# Fitting a minibinder to the helices and loops of YqeK

This site posed a mixed chemical problem. Its helices presented isoleucines, a tyrosine and a tryptophan, while the adjoining loops were rich in lysine and arginine. A binder had to cover nonpolar surface while leaving nearby charges with either water or a partner. The target was the symmetrical bis(5'-nucleosyl)-tetraphosphatase YqeK from Elusimicrobia bacterium UBA7019, and the sequence used may be one domain of it.

Target sequence: MNKNTEQKIYNYLSSHLKPERYNHVLAVNDLAVKLAKTYKLDIMKISTAALLHDCAKNMTLEENIKYIKKHKLKIKNIDFVVKYLPQVLHSYIGADIAKKEFNIKDKEIINSIYNHTIGRIGMSDYEKVIFIADALSLDRKYKKAFVSKKIMFSDLDETFKLVLQSKIKYVISKFKVLHPDIIKIWNYYNR

Starting minibinder, 63 residues: MDIDDFFDDIDEFSGPKIAKQFRRIYKHLKKYVKDPKDAYRIAEDFYRLFLKDDGYFLEDFFD

Structure prediction before any mutation:
């Protein structure tokens, strides 16, 4: 990512995100870069994905639907997601914004944005870092720490598994609607 | 192990409130699987993690 593209990203975020969400994105980027250094991933790719992961977060459901129709996005389970899980739409739309507004073609960046909410079977290390950083950034307020810094910076796969477990456990323990892929994702990483 | 034996074990080792909660989890999971054994296996996974995690799994986790 060159300096002109980076500045364009920051300008986009400041004009489209509420201040609290903007600060969350910065906190995610800070942690994601530290993880990328530890796990020897491309820092520019990670930072681009982290900065853009929530770029569509403050769009309304109506805006999400209009964007999907206008750009003819093909999203698996779209009718189910629109009806029951509209809070995850920003990951799919954000990935398309990265492509169209920022001319990003790198699949690691695009997939890291696309899959940062529910994950997928066969997550790459880039996708895992963004997933982890989103969950564990310093702006997050948890009653109890569930991943130690030692594990976080020494075992990427174990950290990802612990974060994934905590997210899925929360959704199921609150009897929330489950994304159709959640059972398969659980079984893939926990079996 | 039979599903009812699983919930009886939870009642014995963790108490009736916890057993009731895991039975509700199992019933919720059943809505999303074709084979009830898949729901039972995940509920079993959750209980093992609950024992390891001293109840953390029940806390609010998302923004």
């Amino acid at each position: 990512m060159n300096k002109n593209t980076e500045q364009k990203i920051y300008n986009y975020l400041s004009s489209h995100l509420k201040p609290e969400r903007y600060n969350h994105v910065l906190a995610v980027n800070d942690l994601a870069v530290k993880l990328a250094k530890t796990y020897k991933l491309d820092i520019m790719k990670i930072s681009t994905a982290a900065l853009l992961h929530d770029c569509a977060k403050n769009m309304t459901l109506e805006e999400n639907i209009k964007y999907i129709k206008k750009h003819k996005l093909k999203i698996k389970n779209i009718d189910f997601v629109v009806k029951y899980l509209p809070q995850v739409l920003h990951s799919y739309i954000g990935a398309d914004i990265a492509k169209k507004e920022f001319n990003i073609k790198d699949k690691e960046i695009i997939n890291s944005i696309y899959n940062h909410t529910i994950g997928r079977i066969g997550m790459s290390d880039y996708e895992k870092v963004i997933f982890i950083a989103d969950a564990l950034s310093l702006d997050r307020k948890y009653k109890k720490a569930f991943v130690s810094k030692k594990i976080m910076f020494s075992d990427l796969d174990e950290t990802f598994k612990l974060v994934l477990q905590s997210k899925i456990k929360y959704v199921i323990s609150k009897f929330k609607v489950l994304h159709p892929d959640i059972i398969k994702i659980w079984n893939y990483y926990n079996r | 192990m039979d599903i009812d034996d699983f919930f009886d074990d939870i009642d014995e080792f963790s108490g009736p409130k916890i057993a009731k909660q895991f039975r509700r989890i199992y019933k919720h999971l059943k809505k999303y699987v074709k084979d009830p054994k898949d729901a039972y296996r995940i509920a079993e996974d959750f209980y093992r993690l609950f024992l390891k995690d001293d109840g953390y799994f029940l806390e609010d986790f998302f923004d």

All structures and effects on binding here were computed from a model's assessment of the interface, and none was measured.

At the start, the binder's second helix lay against target residues I172, F175 and L178, and its third helix covered the area around target W186. The loop that followed reached target F146, Y170 and V171. A script chose the mutations, and each trial was built on and compared with the best design so far, called the reference.

## Trial 1: I42->T

With I42->T in the binder's third helix, predicted binding was greatly improved. The isoleucine had rested against target I183 and W186, whereas threonine touched only I183.

Threonine keeps isoleucine's branched shape but is smaller and carries a hydroxyl. It may have eased crowding beside the tryptophan or better suited a partly exposed position, although the contacts alone did not explain so large a gain. This design became the reference.

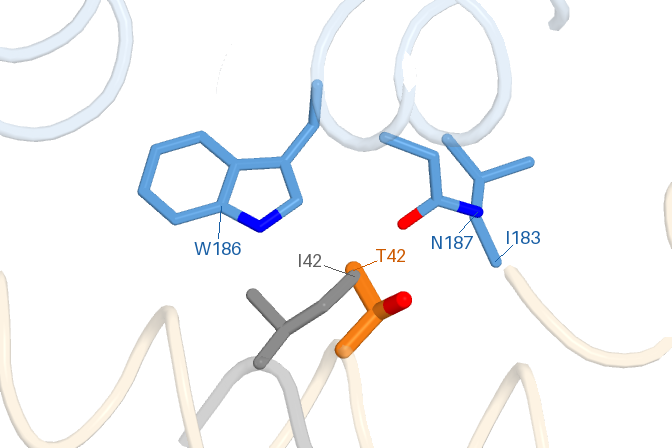
I42->T beside target I183, W186 and N187, with the old side chain in gray, the new one in orange and target residues in blue. Throughout, dashed lines are the polar contacts of just the one model drawn; some don't hold up in repeat predictions, and the text doesn't count them.

## Trial 2: E59->V

The loop mutation E59->V left predicted binding essentially unchanged. The glutamate had only grazed target R140, K141 and Y170, and valine made similarly marginal contact with Y170. Nearby, binder F61 lost its contact with target S166.

An acid near basic residues is not necessarily paired with them, and in this pose there was probably little to lose. The reference kept E59.

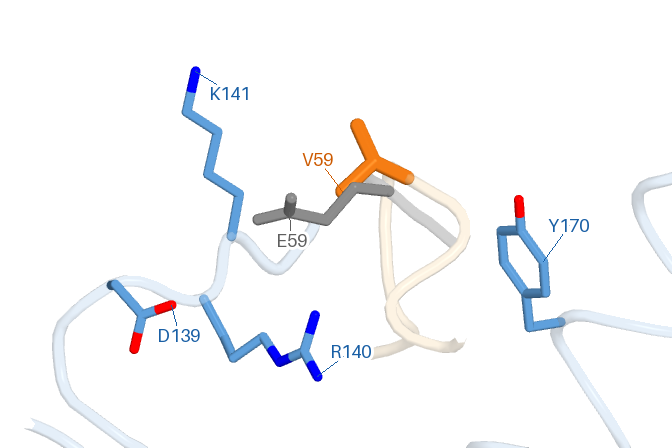
E59->V with target D139, R140, K141 and Y170.

## Trial 3: Y56->Q

Predicted affinity was lower after Y56->Q in the same loop. Tyrosine had leaned on target K143 and hydrogen-bonded to it, in addition to a bond between their backbones. Glutamine preserved only the backbone bond.

Binder D54 gained contacts with target F146 and K169, and binder G55 with target S166, while binder L49 lost touch with target K169. The new contacts apparently did not make up for the tyrosine, whose ring offers a broad surface to a lysine's hydrocarbon stem. Y56 stayed.

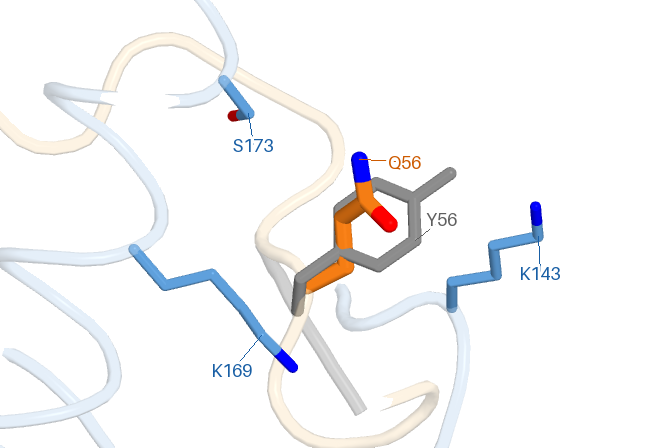
Y56->Q near target K143, K169 and S173.

## Trial 4: L49->V

The design carrying L49->V in the third helix was predicted to bind much more weakly. Leucine had reached target Q165, I168, K169 and W186. Valine retained Q165 and W186 but fell short of the others. Binder R41 also came away from target R191, while binder K52 gained a hydrogen bond to target Q165.

Valine is shorter than leucine and less favorable in a helix, so it likely left this patch underfilled and may have unsettled the helix too. The mutation was dropped.

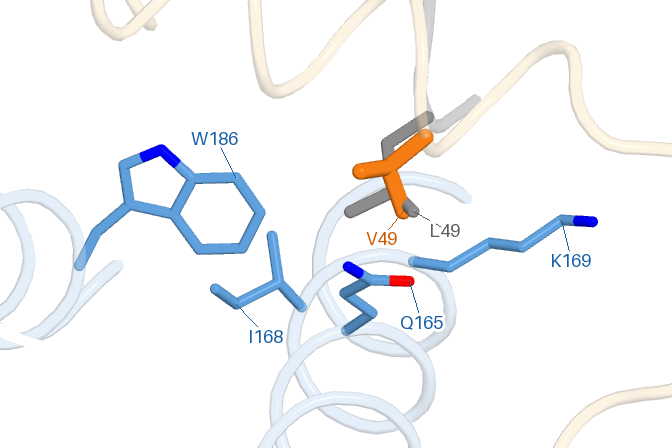
L49->V among target Q165, I168, K169 and W186.

## Trial 5: K52->R

K52->R, just past the binder's third helix, made predicted binding stronger. The lysine had engaged target K169 through a backbone hydrogen bond. Arginine kept that bond and added one to target Q165.

Both side chains are positive, so the benefit plausibly came from arginine's longer reach and its flat guanidinium group, which can donate hydrogen bonds in several directions. R52 joined T42 in the reference.

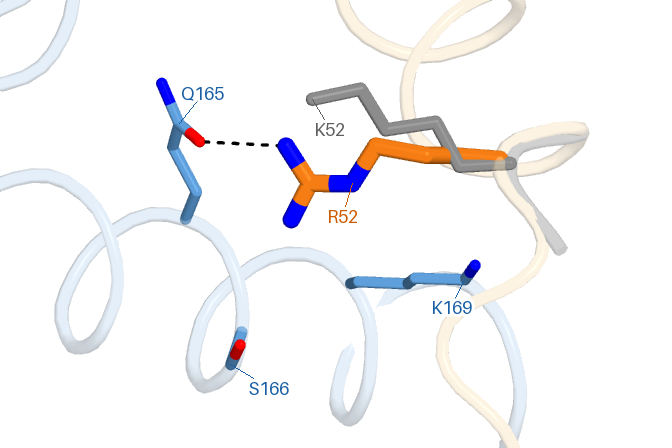
K52->R alongside target Q165, S166 and K169.

## Trial 6: Y32->D and E59->I

Combining Y32->D in the second helix with E59->I in the loop sharply reduced predicted binding. Aspartate still touched target P180, as the tyrosine had. In the current reference, E59 lay against target R140, formed a salt bridge with it and hydrogen-bonded to the backbone of target K141. Isoleucine gave these up and merely brushed target Y142 and Y170. Binder Q21 and R24 gained hydrogen bonds to the target backbone at I172 and F175.

Losing the glutamate's interactions may have hurt, but valine had been tolerated there in an earlier background. Replacing an aromatic ring with a charge beside proline could also have been costly. The trial could not separate the effects, and neither mutation was kept.

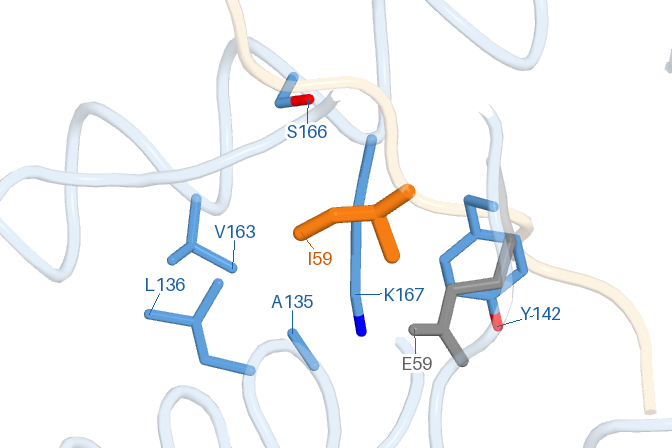
E59->I, with the old binder laid onto the new pose, near target A135, L136, Y142 and K167.

## Trial 7: I25->F and D45->Q

Predicted affinity was far lower with I25->F in the second helix and D45->Q in the third. Binder I25 had sat against target I172, but phenylalanine found no stable contact. Glutamine preserved the aspartate's packing and hydrogen bond with target W186 while losing the salt bridge to target R191.

Binder H28, V33 and R41 also lost their packing against target L178, I183 and R191, respectively, though binder T42 gained a hydrogen bond to target N187. The added bulk, the missing charge or both could have been responsible. The reference stood.

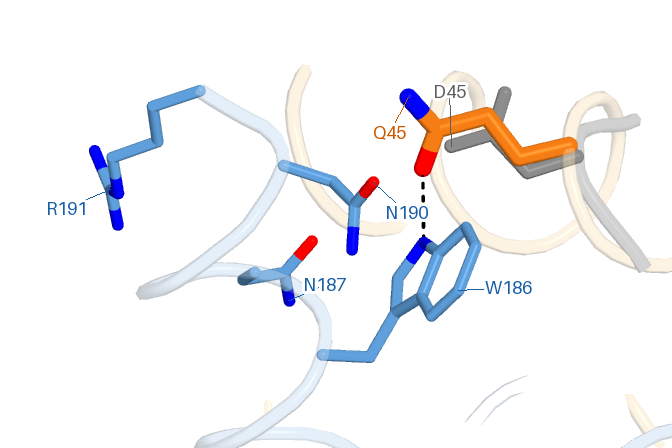
D45->Q with target W186, N187, N190 and R191.

## Trial 8: D45->E

On its own, D45->E made predicted binding much weaker. Like aspartate, glutamate lay against target W186, hydrogen-bonded to it and formed a salt bridge with target R191, so the contacts did not explain the drop.

One possibility is that the extra methylene made the same interactions more strained or more costly to hold in place. Conserving the charge was not enough, and D45 was retained.

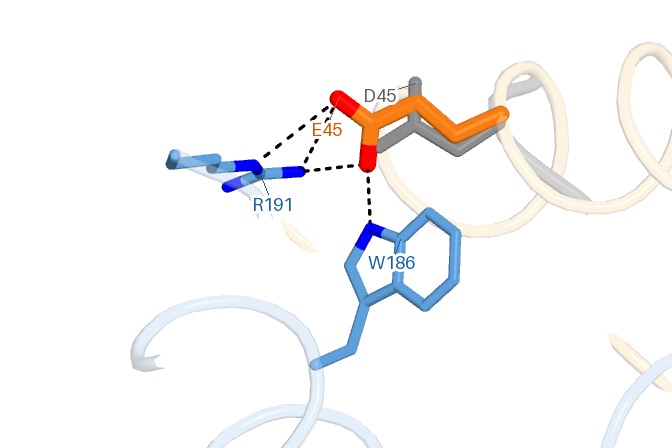
D45->E next to target W186 and R191.

## Trial 9: L29->I

Predicted binding was reduced by L29->I in the second helix. Both isomers touched target I183, but binder V33 and T42 lost their contacts with that residue, and binder H28 left target F80. New hydrogen bonds linked binder T42 to target N187 and binder D60 to target Q87, and binder F62 met target I118.

Moving the side chain's branch closer to the backbone may have disturbed how the binder's helices sat around target I183. The reference kept its leucine.

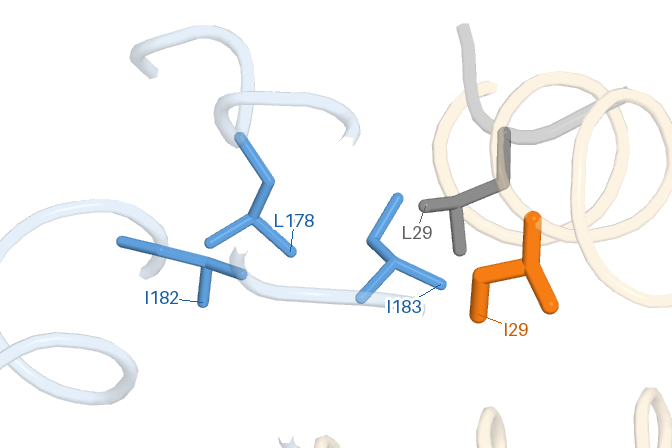
L29->I beside target L178, I182 and I183.

## Trial 10: D45->L

D45->L gave a much lower predicted affinity. Leucine touched target W186 and N190, but could supply neither the hydrogen bond to W186 nor the salt bridge to target R191. The pose shifted as well. Binder R24, I25 and H28 moved onto target F175 as binder I18 left it, and binder F22 and H28 lost target I172 and F80, respectively.

Together with the glutamate result and the less conclusive glutamine trial, this suggested a position suited specifically to a short carboxylate. The mutation was discarded.

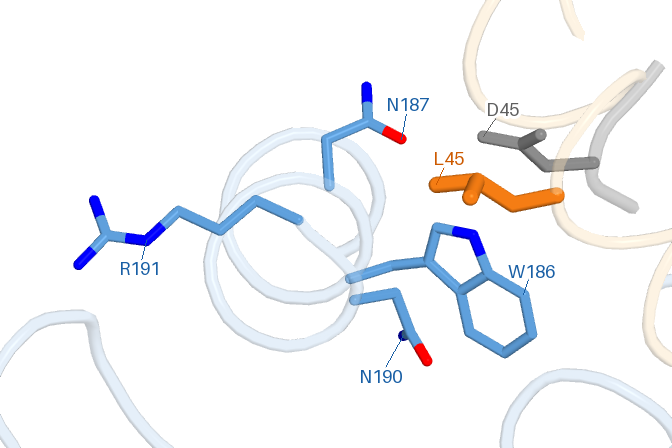
D45->L near target W186, N187, N190 and R191.

## Trial 11: F61->W

After F61->W, near the binder's C terminus, predicted binding was about the same. Phenylalanine had contacted target K167 and Y170, and tryptophan kept only K167. Meanwhile, binder F57 reached target A135 and binder D60 gained a backbone hydrogen bond to target Y170.

The loop seemed to accommodate the larger ring by trading contacts, with no net benefit. The reference did not change.

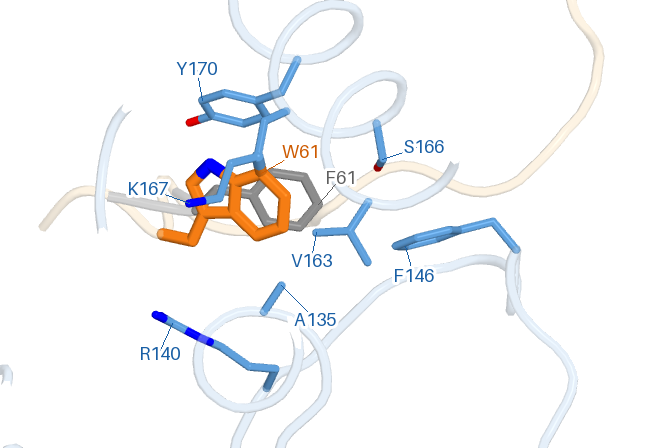
F61->W with surrounding target residues including A135, R140, K167 and Y170.

## Trial 12: D53->E

Lengthening a loop acid with D53->E had no clear effect on predicted affinity. Aspartate had made a salt bridge and a backbone hydrogen bond with target K144, whereas glutamate only skimmed target K144 and K169. Binder Y56 picked up target K169, and binder D60 made a backbone hydrogen bond to target Y170.

Those gains may have compensated, or the salt bridge may have been worth little, as is common when water competes for the charges. D53 remained.

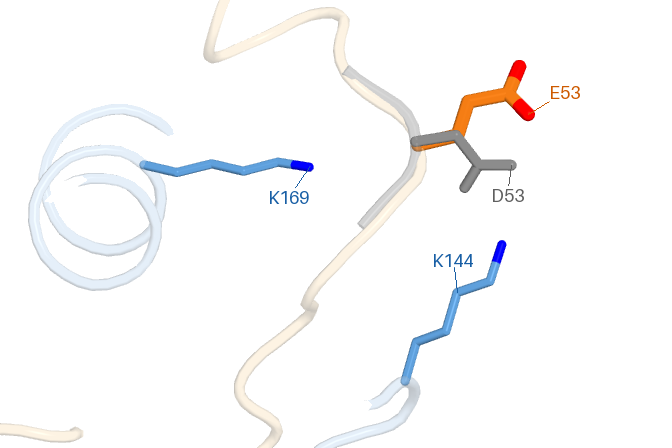
D53->E with target K144 and K169.

## Trial 13: D60->Y

With D60->Y in the loop, the binder was predicted to bind more weakly. Aspartate had rested on target Y170 and paired with target K176, while tyrosine lay against target K167 instead. Binder F62 exchanged target V88 for Y170, binder Y56 lost its packing against target K143, and binder D63 lost a backbone hydrogen bond to target R140.

Changes on both sides of the mutation suggested that the bulky ring had rearranged the loop. It was not carried forward.

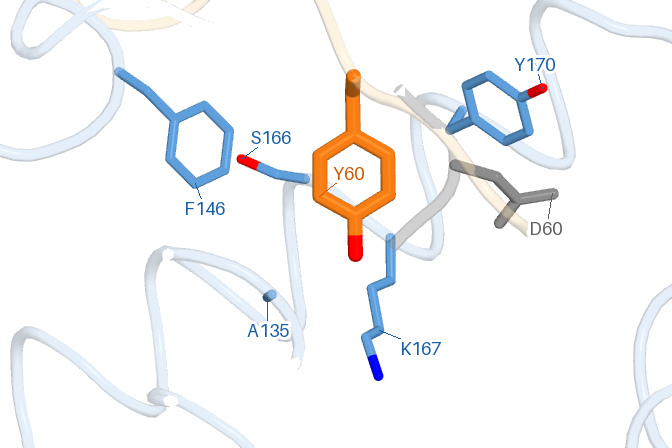
D60->Y, with the old binder laid onto the new pose, near target F146, S166, K167 and Y170.

## Trial 14: D60->E

Predicted binding was effectively unchanged by D60->E. Glutamate gave up the aspartate's contacts with target Y170 and K176 and made only glancing contact with target R140. Binder F57 gained target K167.

Since the salt bridge disappeared here without an evident penalty, tyrosine's cost more likely came from disturbing its neighbors than from breaking that pair. The reference kept D60.

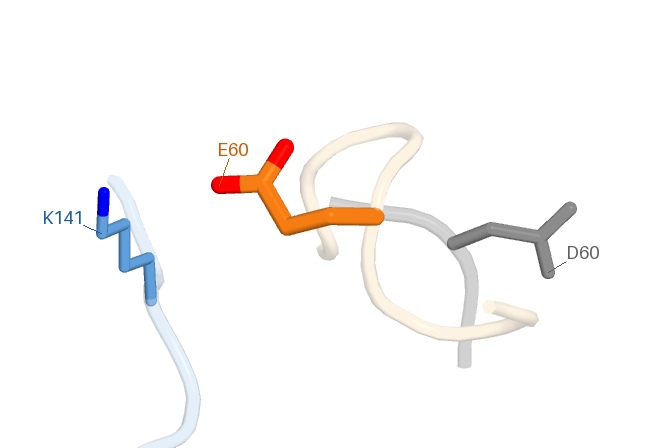
D60->E near target K141, with the old binder laid onto the new pose.

## Trial 15: F61->L and F62->Y

The adjacent loop mutations F61->L and F62->Y improved predicted binding. Leucine kept the contact with target K167 and exchanged target Y170 for R140. Tyrosine preserved the backbone hydrogen bond to target K57 and the packing against target V88, T117 and V171, while trading target Q87 for I118.

Farther away, binder F22 and I25 gained target F175, and binder L49 gained target I172. Binder F22 and F50 lost that isoleucine, and binder L58 lost target Y142. The new pair may have let the loop and helices settle better together, but neither mutation could be credited alone. Both entered the reference.

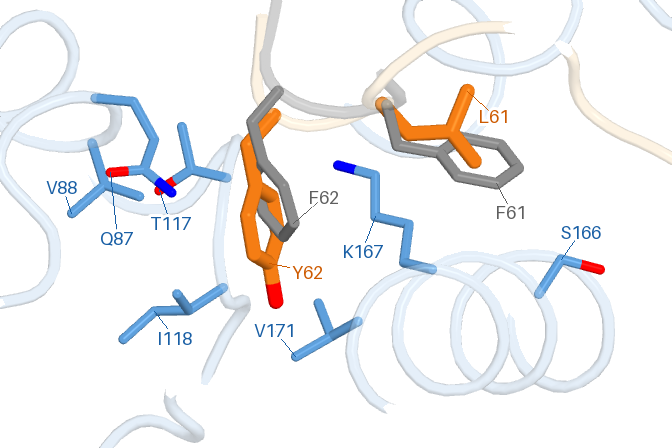
F61->L and F62->Y with target residues including V88, T117, I118, K167 and V171.

## The design with I42->T, K52->R, F61->L and F62->Y

The best design overall carried these four mutations. It was predicted to bind much more tightly than the starting minibinder, and its interface was modelled with confidence.

Final sequence: MDIDDFFDDIDEFSGPKIAKQFRRIYKHLKKYVKDPKDAYRTAEDFYRLFLRDDGYFLEDLYD

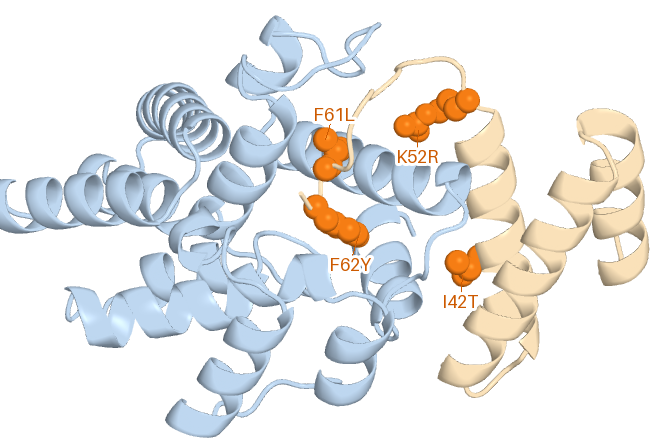
The whole final complex, with the target in pale blue, the binder in pale orange and side chains that differ from the start as orange spheres.

## What this target wants from a binder

The predictions favored a closely fitted nonpolar core. Binder F46 and L49 covered target I168, I172 and W186, binder L29, V33 and T42 gathered around target I183, and binder I18, F22 and I25 met target F175. Shape mattered within that core: leucine was preferred to isoleucine at 29 and strongly to valine at 49, while threonine was strongly preferred to isoleucine at 42.

Beside the core, the predictions favored aspartate at binder position 45, engaging target W186 and R191, and arginine at 52, reaching target Q165. In the binder's loop, they favored tyrosine at 56 against target K143, and L61 with Y62 as a pair. The loop's acids complemented the target's basic residues, though individual ones were more forgiving, with glutamate tolerated at 53 and 60 and, in an early background, valine at 59.

The changes to avoid, by these predictions, were shortening binder L49, lengthening D45 or making it nonpolar, trading the ring of Y56 for an amide, and putting a bulky ring at 60. The pairs Y32->D with E59->I and I25->F with D45->Q were also strongly disfavored. Against the target's helices, the predictions called for matching side-chain length and branching as carefully as charge and hydrophobicity.